# Editing a nanobody against a GIY-YIG domain-containing protein

Target, a GIY-YIG domain-containing protein from Pseudomonadota: MSFFQHVVYKITFPNGKIYVGMDIGNPGHSIRYFGSWDRDLVSRDFTREQLADFTLRKQILFESNDKAEIARMESHFIRELRSNEPAIGYNQTHRGQPIPEPKDQ

Starting nanobody (VHH): QVQLQESGGGLVQAGSSLRLACAATGSTSSINIMGWYRQAPGKQRGMVAIISRRGNIDYADSVKGRFTISRDNAKNTVYLQMNSLKPEDTATYYCHALSIDLNAPTSPSRHYWGQGTQVTVSS

The site combined a helical face of the target, running from Glu69 to Leu81, with neighbouring strands. Target Leu61, Phe62, Met73, Phe77 and Leu81 offered hydrophobic surface, while Arg72 and Glu80 supplied charges. The nanobody's CDR1 and CDR2 lay against the helical face, CDR3 reached both helix and strands, and framework residues added further contacts.

Numbering is sequential along each chain and follows no antibody scheme. All structures and binding effects here were predicted computationally, not measured.

## Variant 1: I100M

With I100M included, the binder was predicted to track the starting design closely. Ile100, in CDR3, had rested against target Leu81, whereas the methionine could not be placed reliably. Both side chains are hydrophobic and similar in volume, which may explain the tolerance. The edit was not kept.

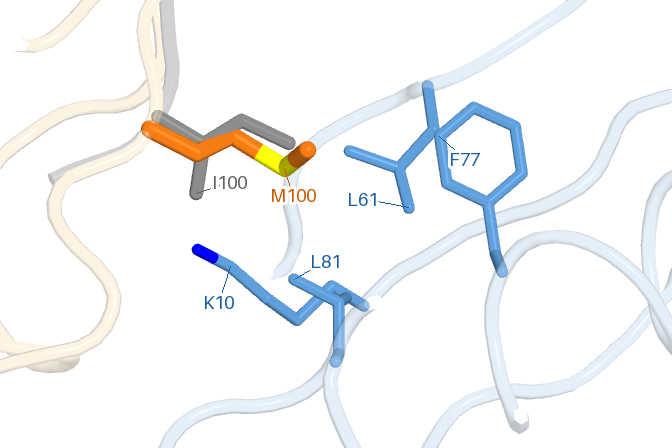
I100M with target Lys10, Leu61, Phe77 and Leu81, showing the old side chain in gray, the new one in orange and target residues in blue. Throughout, dashed lines are the polar contacts of just the one model drawn; the text goes by what most predictions agree on, which may be fewer bonds.

## Variant 2: H111I

The modelled interaction between the target and the H111I variant suffered. In CDR3, His111 had hydrogen-bonded to the backbone of target Ile60 and leaned on Leu61. An isoleucine side chain cannot make that bond, but its position was too uncertain to show whether this caused the decline. The starting design stayed.

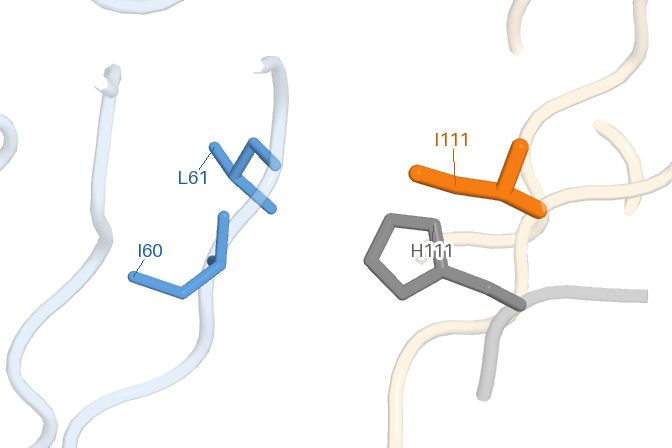
H111I beside target Ile60 and Leu61.

## Variant 3: P108W

For the P108W variant, the predicted affinity declined. Pro108 of CDR3 had only grazed target Arg57 and Gln59, and no dependable placement emerged for tryptophan. The contacts did not explain the loss, though added bulk or a less constrained loop might. Proline was retained.

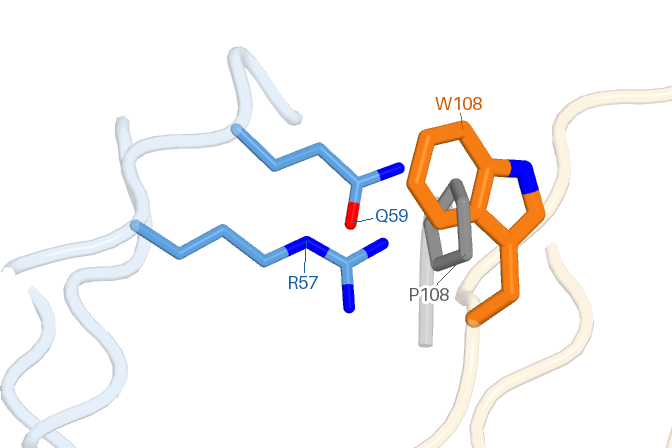
P108W near target Arg57 and Gln59.

## Variant 4: L98N

The L98N change seemed to hurt computed binding and was dropped. Leu98, in CDR3, had sat against the ring of target Phe77. The asparagine's contacts were uncertain, but a polar amide is probably a poor substitute for leucine on such a greasy surface.

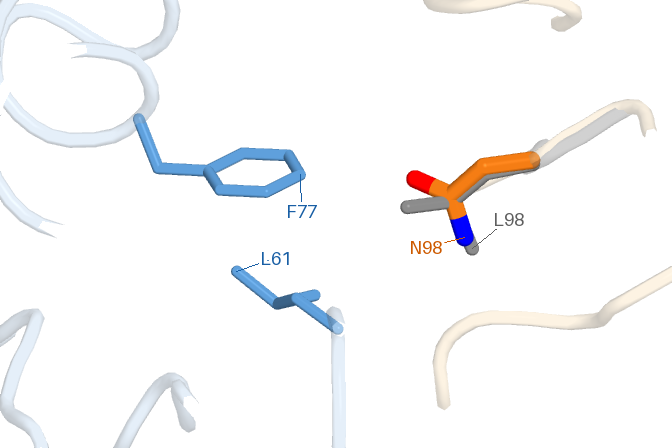
L98N laid onto the earlier design's pose, with target Leu61 and Phe77.

## Variant 5: S52H

As long as it carried S52H, the binder was expected to underperform the starting design. Ser52 of CDR2 had nestled against target Glu80 and hydrogen-bonded to it. Histidine had no trustworthy position, and its ring may have been too large for the space. Serine stayed.

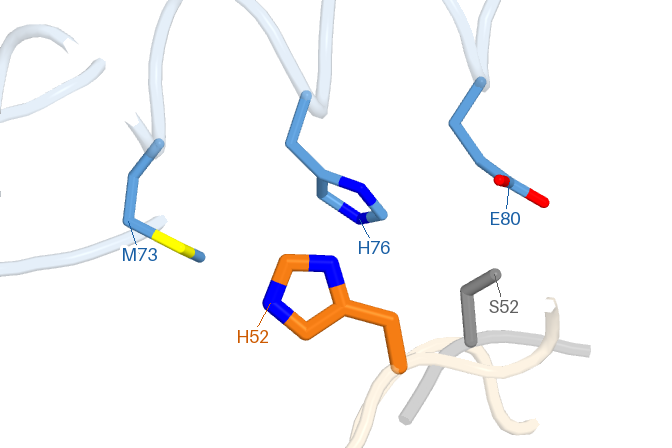
S52H with target Met73, His76 and Glu80.

## Variant 6: S52D

The predicted interaction with the target suffered in the S52D variant. Aspartate would replace serine's hydrogen-bond donor with a negative charge beside target Glu80. Repulsion is plausible, although the new geometry was unresolved. Neither replacement was kept, and together they suggested that a small, neutral residue suits this spot.

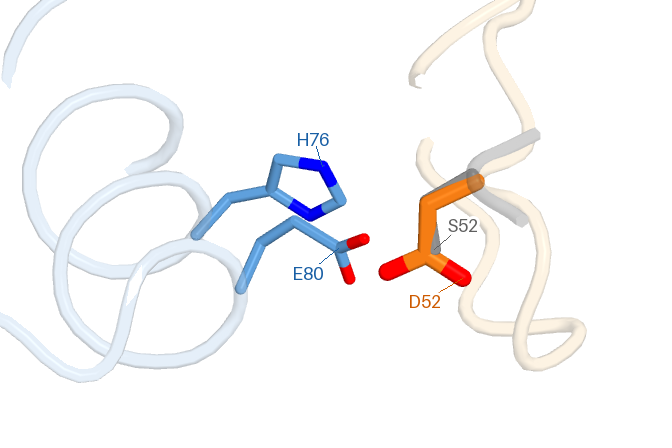
S52D overlaid on the earlier design's pose, with target His76 and Glu80.

## Variant 7: R53Y, I100L and S109E

For the variant combining R53Y, I100L and S109E, the computed affinity declined. Arg53 in CDR2 had only brushed target Glu80. In CDR3, Ile100 had contacted target Leu81, and Ser109 had hydrogen-bonded to target Gln59.

None of the replacements could be located with confidence. Glutamate might have disrupted the serine's bond, but no single edit could be blamed. All three were discarded.

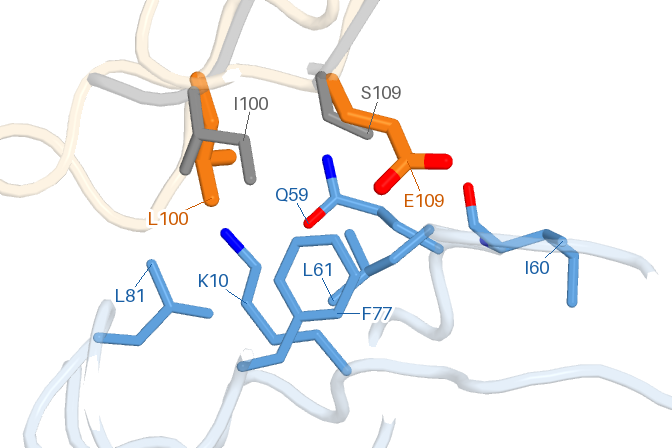
S109E and I100L superimposed on the earlier design's pose, with target Lys10, Gln59, Ile60, Leu61, Phe77 and Leu81.

## Variant 8: D58E

The D58E change seemed to help predicted binding. Asp58 of CDR2 had formed a salt bridge with target Arg72 and touched Met73, and glutamate did the same, so the contacts alone did not explain the gain. Its extra methylene may have let the carboxylate reach the arginine more comfortably. This became the best design so far.

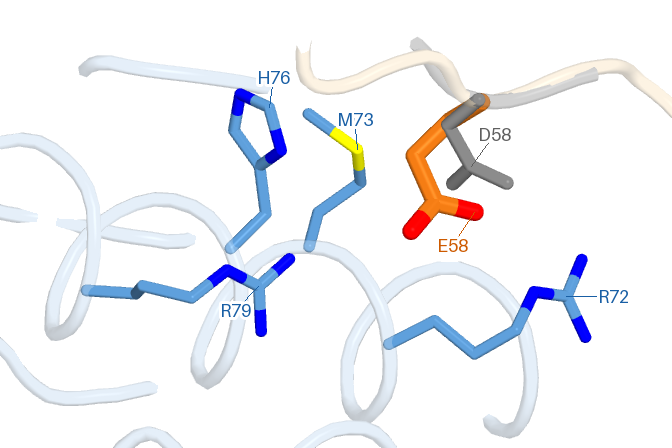
D58E with target Arg72, Met73, His76 and Arg79.

## Variant 9: L98P

With L98P included, the binder was predicted to fall far behind the best design so far. There, Leu98 had spanned target Leu61 and Phe77, linking the strand and helix parts of the site. Proline, which could not be placed reliably, has less reach and no backbone NH, so it may have both removed packing and distorted the base of CDR3. Leucine was retained.

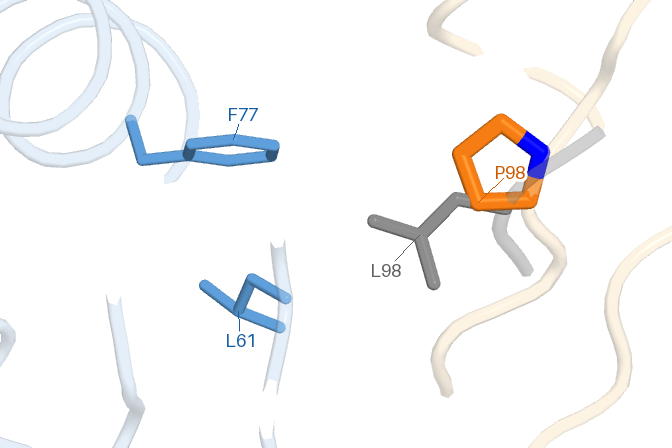
L98P beside target Leu61 and Phe77.

## Variant 10: N56Y, L102I and T106N

The modelled interaction between the target and the N56Y, L102I and T106N variant benefited greatly. In CDR2, Asn56 had merely skimmed target His76, Arg79 and Glu80, whereas tyrosine settled against His76. In CDR3, Leu102 had contacted target Leu81, and isoleucine met Glu80 instead. Asn106 preserved threonine's backbone hydrogen bond to target Arg57, while also touching Gly16 and bonding to its backbone.

Elsewhere, binder Glu58 gained packing with target Arg72, as did binder Ile100 with Phe77, and the backbone of binder Pro105 bonded to Lys10. Binder Tyr37 and Ile50 came away from target Phe62 and His76, respectively, and Ser52 lost its bond to target Glu80.

Aromatic packing and better loop anchoring could both have contributed, but this variant did not separate them. All three edits were carried forward.

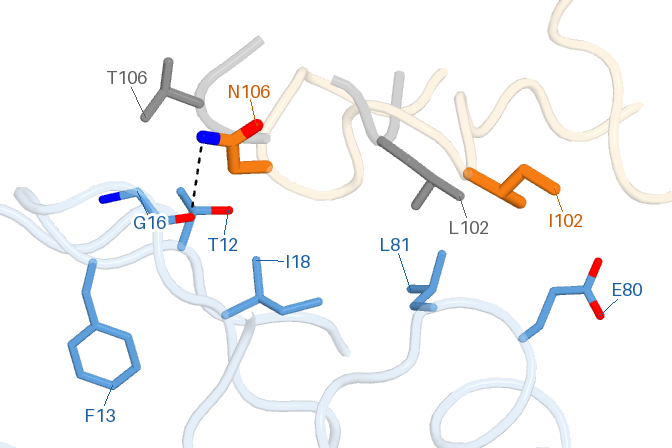
T106N and L102I with target Thr12, Phe13, Gly16, Ile18, Glu80 and Leu81.

## Variant 11: H111I

For H111I, now made on the updated design, the predicted affinity improved. Isoleucine gave up histidine's hydrogen bond to the target Ile60 backbone and lay against both Ile60 and Leu61, a reasonable match for a branched hydrophobic side chain.

Binder Tyr37 gained a bond to the target Glu63 backbone, binder Ile100 moved from target Phe77 to Leu61, and binder Ile102 reached Leu81. Framework Gln44 lost a bond to target Gln5, while framework Lys64 no longer sat near the like charge of Arg72.

The same edit had lowered predicted binding in the starting design, so its value apparently depended on the surrounding interface. This time it was kept.

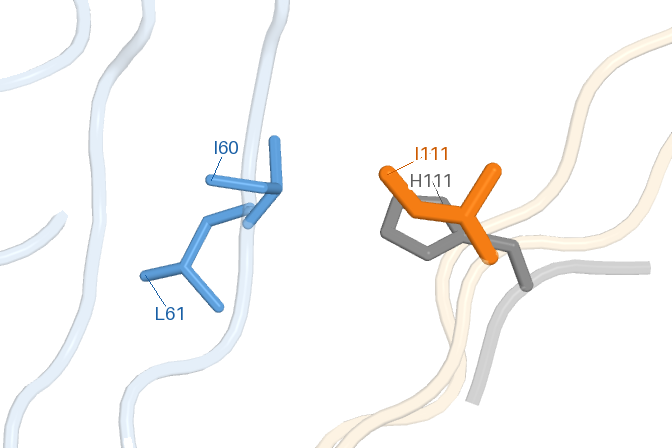
H111I alongside target Ile60 and Leu61.

## Variant 12: E58K

The E58K change seemed to hurt computed binding badly. Binder Glu58 had lain along target Arg72 and formed a salt bridge with it. Lysine put a positive charge near that arginine instead. It found packing with target Glu69 and a salt bridge with Glu101, but these apparently could not offset turning attraction into repulsion. Binder Ser109 also switched its hydrogen bond from target Gln59 to Lys10, while resting against Gln59. Glutamate stayed.

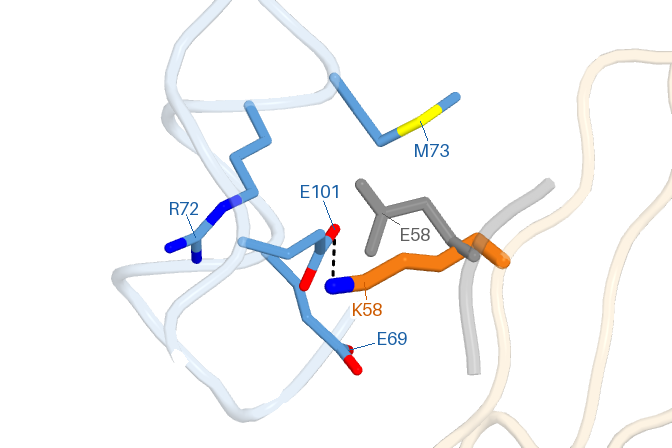
E58K with target Glu69, Arg72, Met73 and Glu101.

## Variant 13: Y56N

With the reversion Y56N, the binder was expected to underperform the best design so far by a wide margin. Tyr56 had covered target Met73 and His76, while asparagine reached only His76. Binder Ser109 again traded its bond to target Gln59 for one to Lys10.

This isolated one edit from variant 10 and showed that tyrosine mattered in the current design, probably because its ring spanned neighbouring helical turns. Tyr56 was retained.

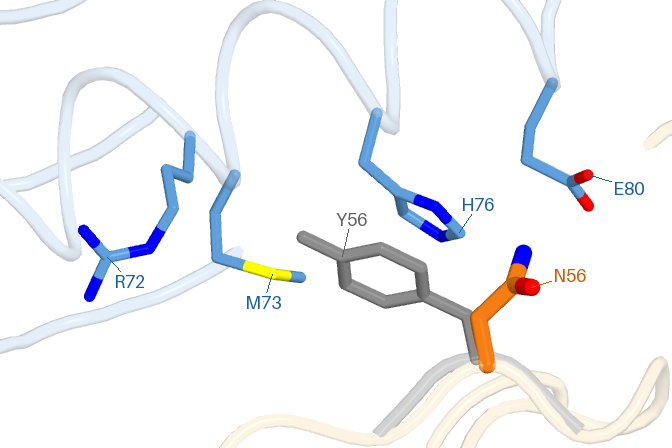
Y56N with target Arg72, Met73, His76 and Glu80.

## Variant 14: I50L, Y56W and Y59I

The predicted interaction between the target and the I50L, Y56W and Y59I variant suffered. All three positions lay in CDR2. Leu50 contacted target Phe62 where isoleucine had met Met73, and Trp56 kept tyrosine's partners, Met73 and His76. Tyr59 had grazed target Glu69, while isoleucine found no lasting contact.

Binder Ile102 also lost target Glu80 and Leu81, binder Glu58 touched Met73 but approached the negative Glu69, and Ser109 made the same switch to target Lys10. Any of these shifts might have contributed, and the edits were dropped together.

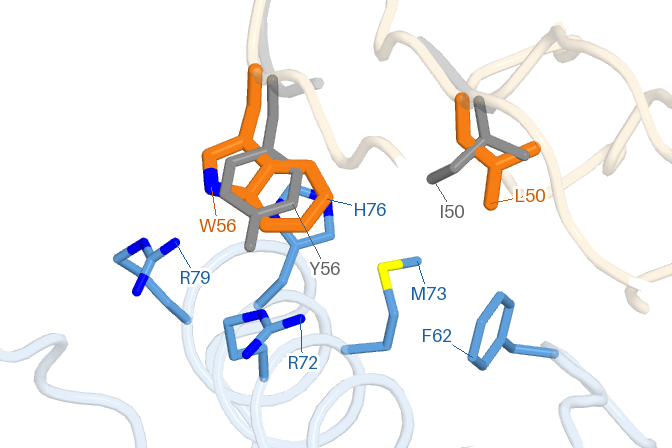
Y56W and I50L with target Phe62, Arg72, Met73, His76 and Arg79.

## Variant 15: Y56R and P108N

For the Y56R and P108N variant, the computed affinity declined. Arg56 kept tyrosine's contact with target His76, but lost Met73 and brought positive charge close to Arg72. In CDR3, Asn108 replaced proline's packing against target Arg57 with hydrogen bonds to Arg57 and Gln59, and Ser109 again bonded to target Lys10 in place of Gln59.

Repulsion from Arg72 would fit the E58K result, although losing the proline could also have mattered. Neither edit was kept.

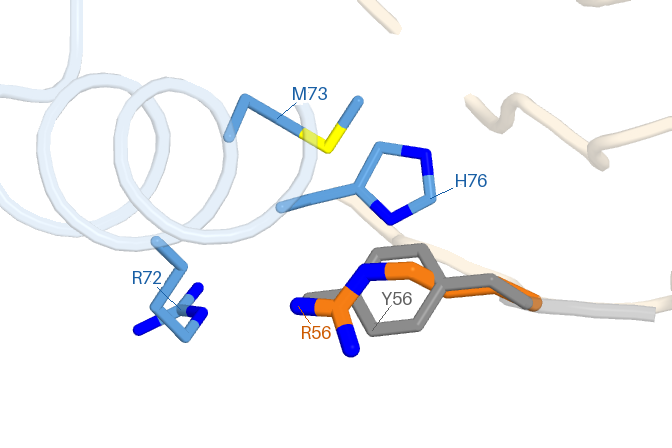
Y56R near target Arg72, Met73 and His76.

## Variant 16: N32Y and S99D

Together, the N32Y and S99D changes seemed to help predicted binding. Asn32 of CDR1 had by now only a glancing contact with target Glu80. Tyrosine fitted against His76, Phe77 and Glu80, and hydrogen-bonded to His76 and Glu80. Position 99 in CDR3 had no consistent target contact as either serine or aspartate.

Binder Lys64 gained a salt bridge with target Glu101, while binder Ile100 and Ile111 left target Leu61, and binder Ile102 left Glu80. The contacts made tyrosine a plausible contributor, but neither edit was tested alone. Both were kept.

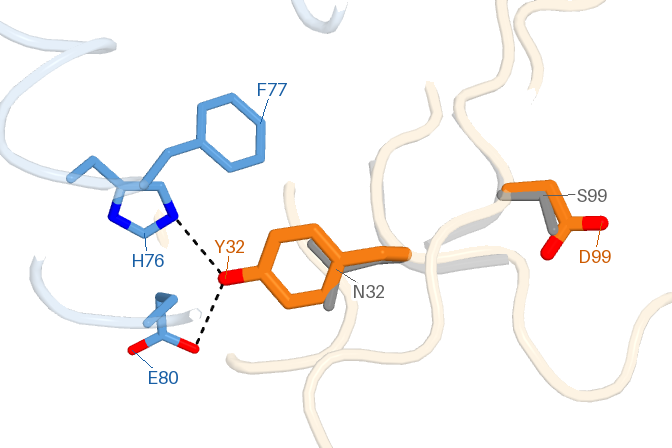
N32Y and S99D with target His76, Phe77 and Glu80.

## The final design

Variant 16 was the best overall, with a confidently modelled interface and far better predicted binding than the start. It carried N32Y, N56Y, D58E, S99D, L102I, T106N and H111I.

Final sequence: QVQLQESGGGLVQAGSSLRLACAATGSTSSIYIMGWYRQAPGKQRGMVAIISRRGYIEYADSVKGRFTISRDNAKNTVYLQMNSLKPEDTATYYCHALDIDINAPNSPSRIYWGQGTQVTVSS

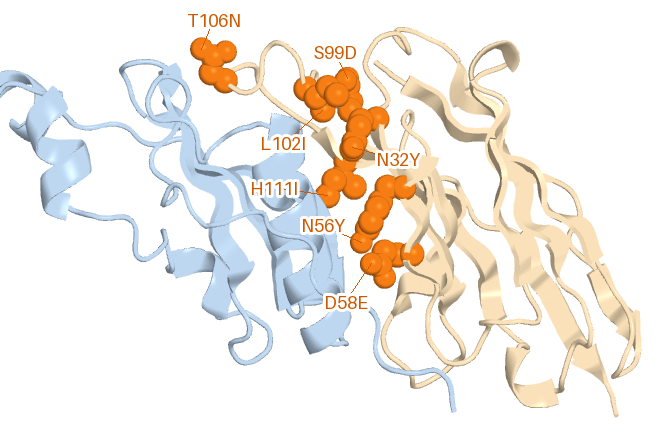
The whole final complex, with the target in pale blue, the binder in pale orange and side chains that differ from the start as orange spheres.

## What this target wants from a binder

The predictions most clearly favored glutamate at binder position 58 to pair with target Arg72, tyrosine at 56 to cover Met73 and His76, and leucine at 98 to bridge Leu61 and Phe77. They also preferred a small, neutral serine at 52. Hydrophobic isoleucine at 111, against target Ile60, was favored only after other CDR2 and CDR3 edits were in place.

Support for tyrosine at 32, facing target His76, Phe77 and Glu80, and for asparagine at 106, bonding to Gly16, came only from combined edits. The final model also placed aliphatic side chains at 100 and 102 against target Leu81, and paired binder Arg54 with Glu80.

The predictions disfavored positive charge near target Arg72, asparagine at 56, histidine or aspartate at 52, and asparagine or proline at 98. Variants that replaced binder Pro108 or lost the bond from Ser109 to target Gln59 also fared worse in the models, though usually alongside other changes.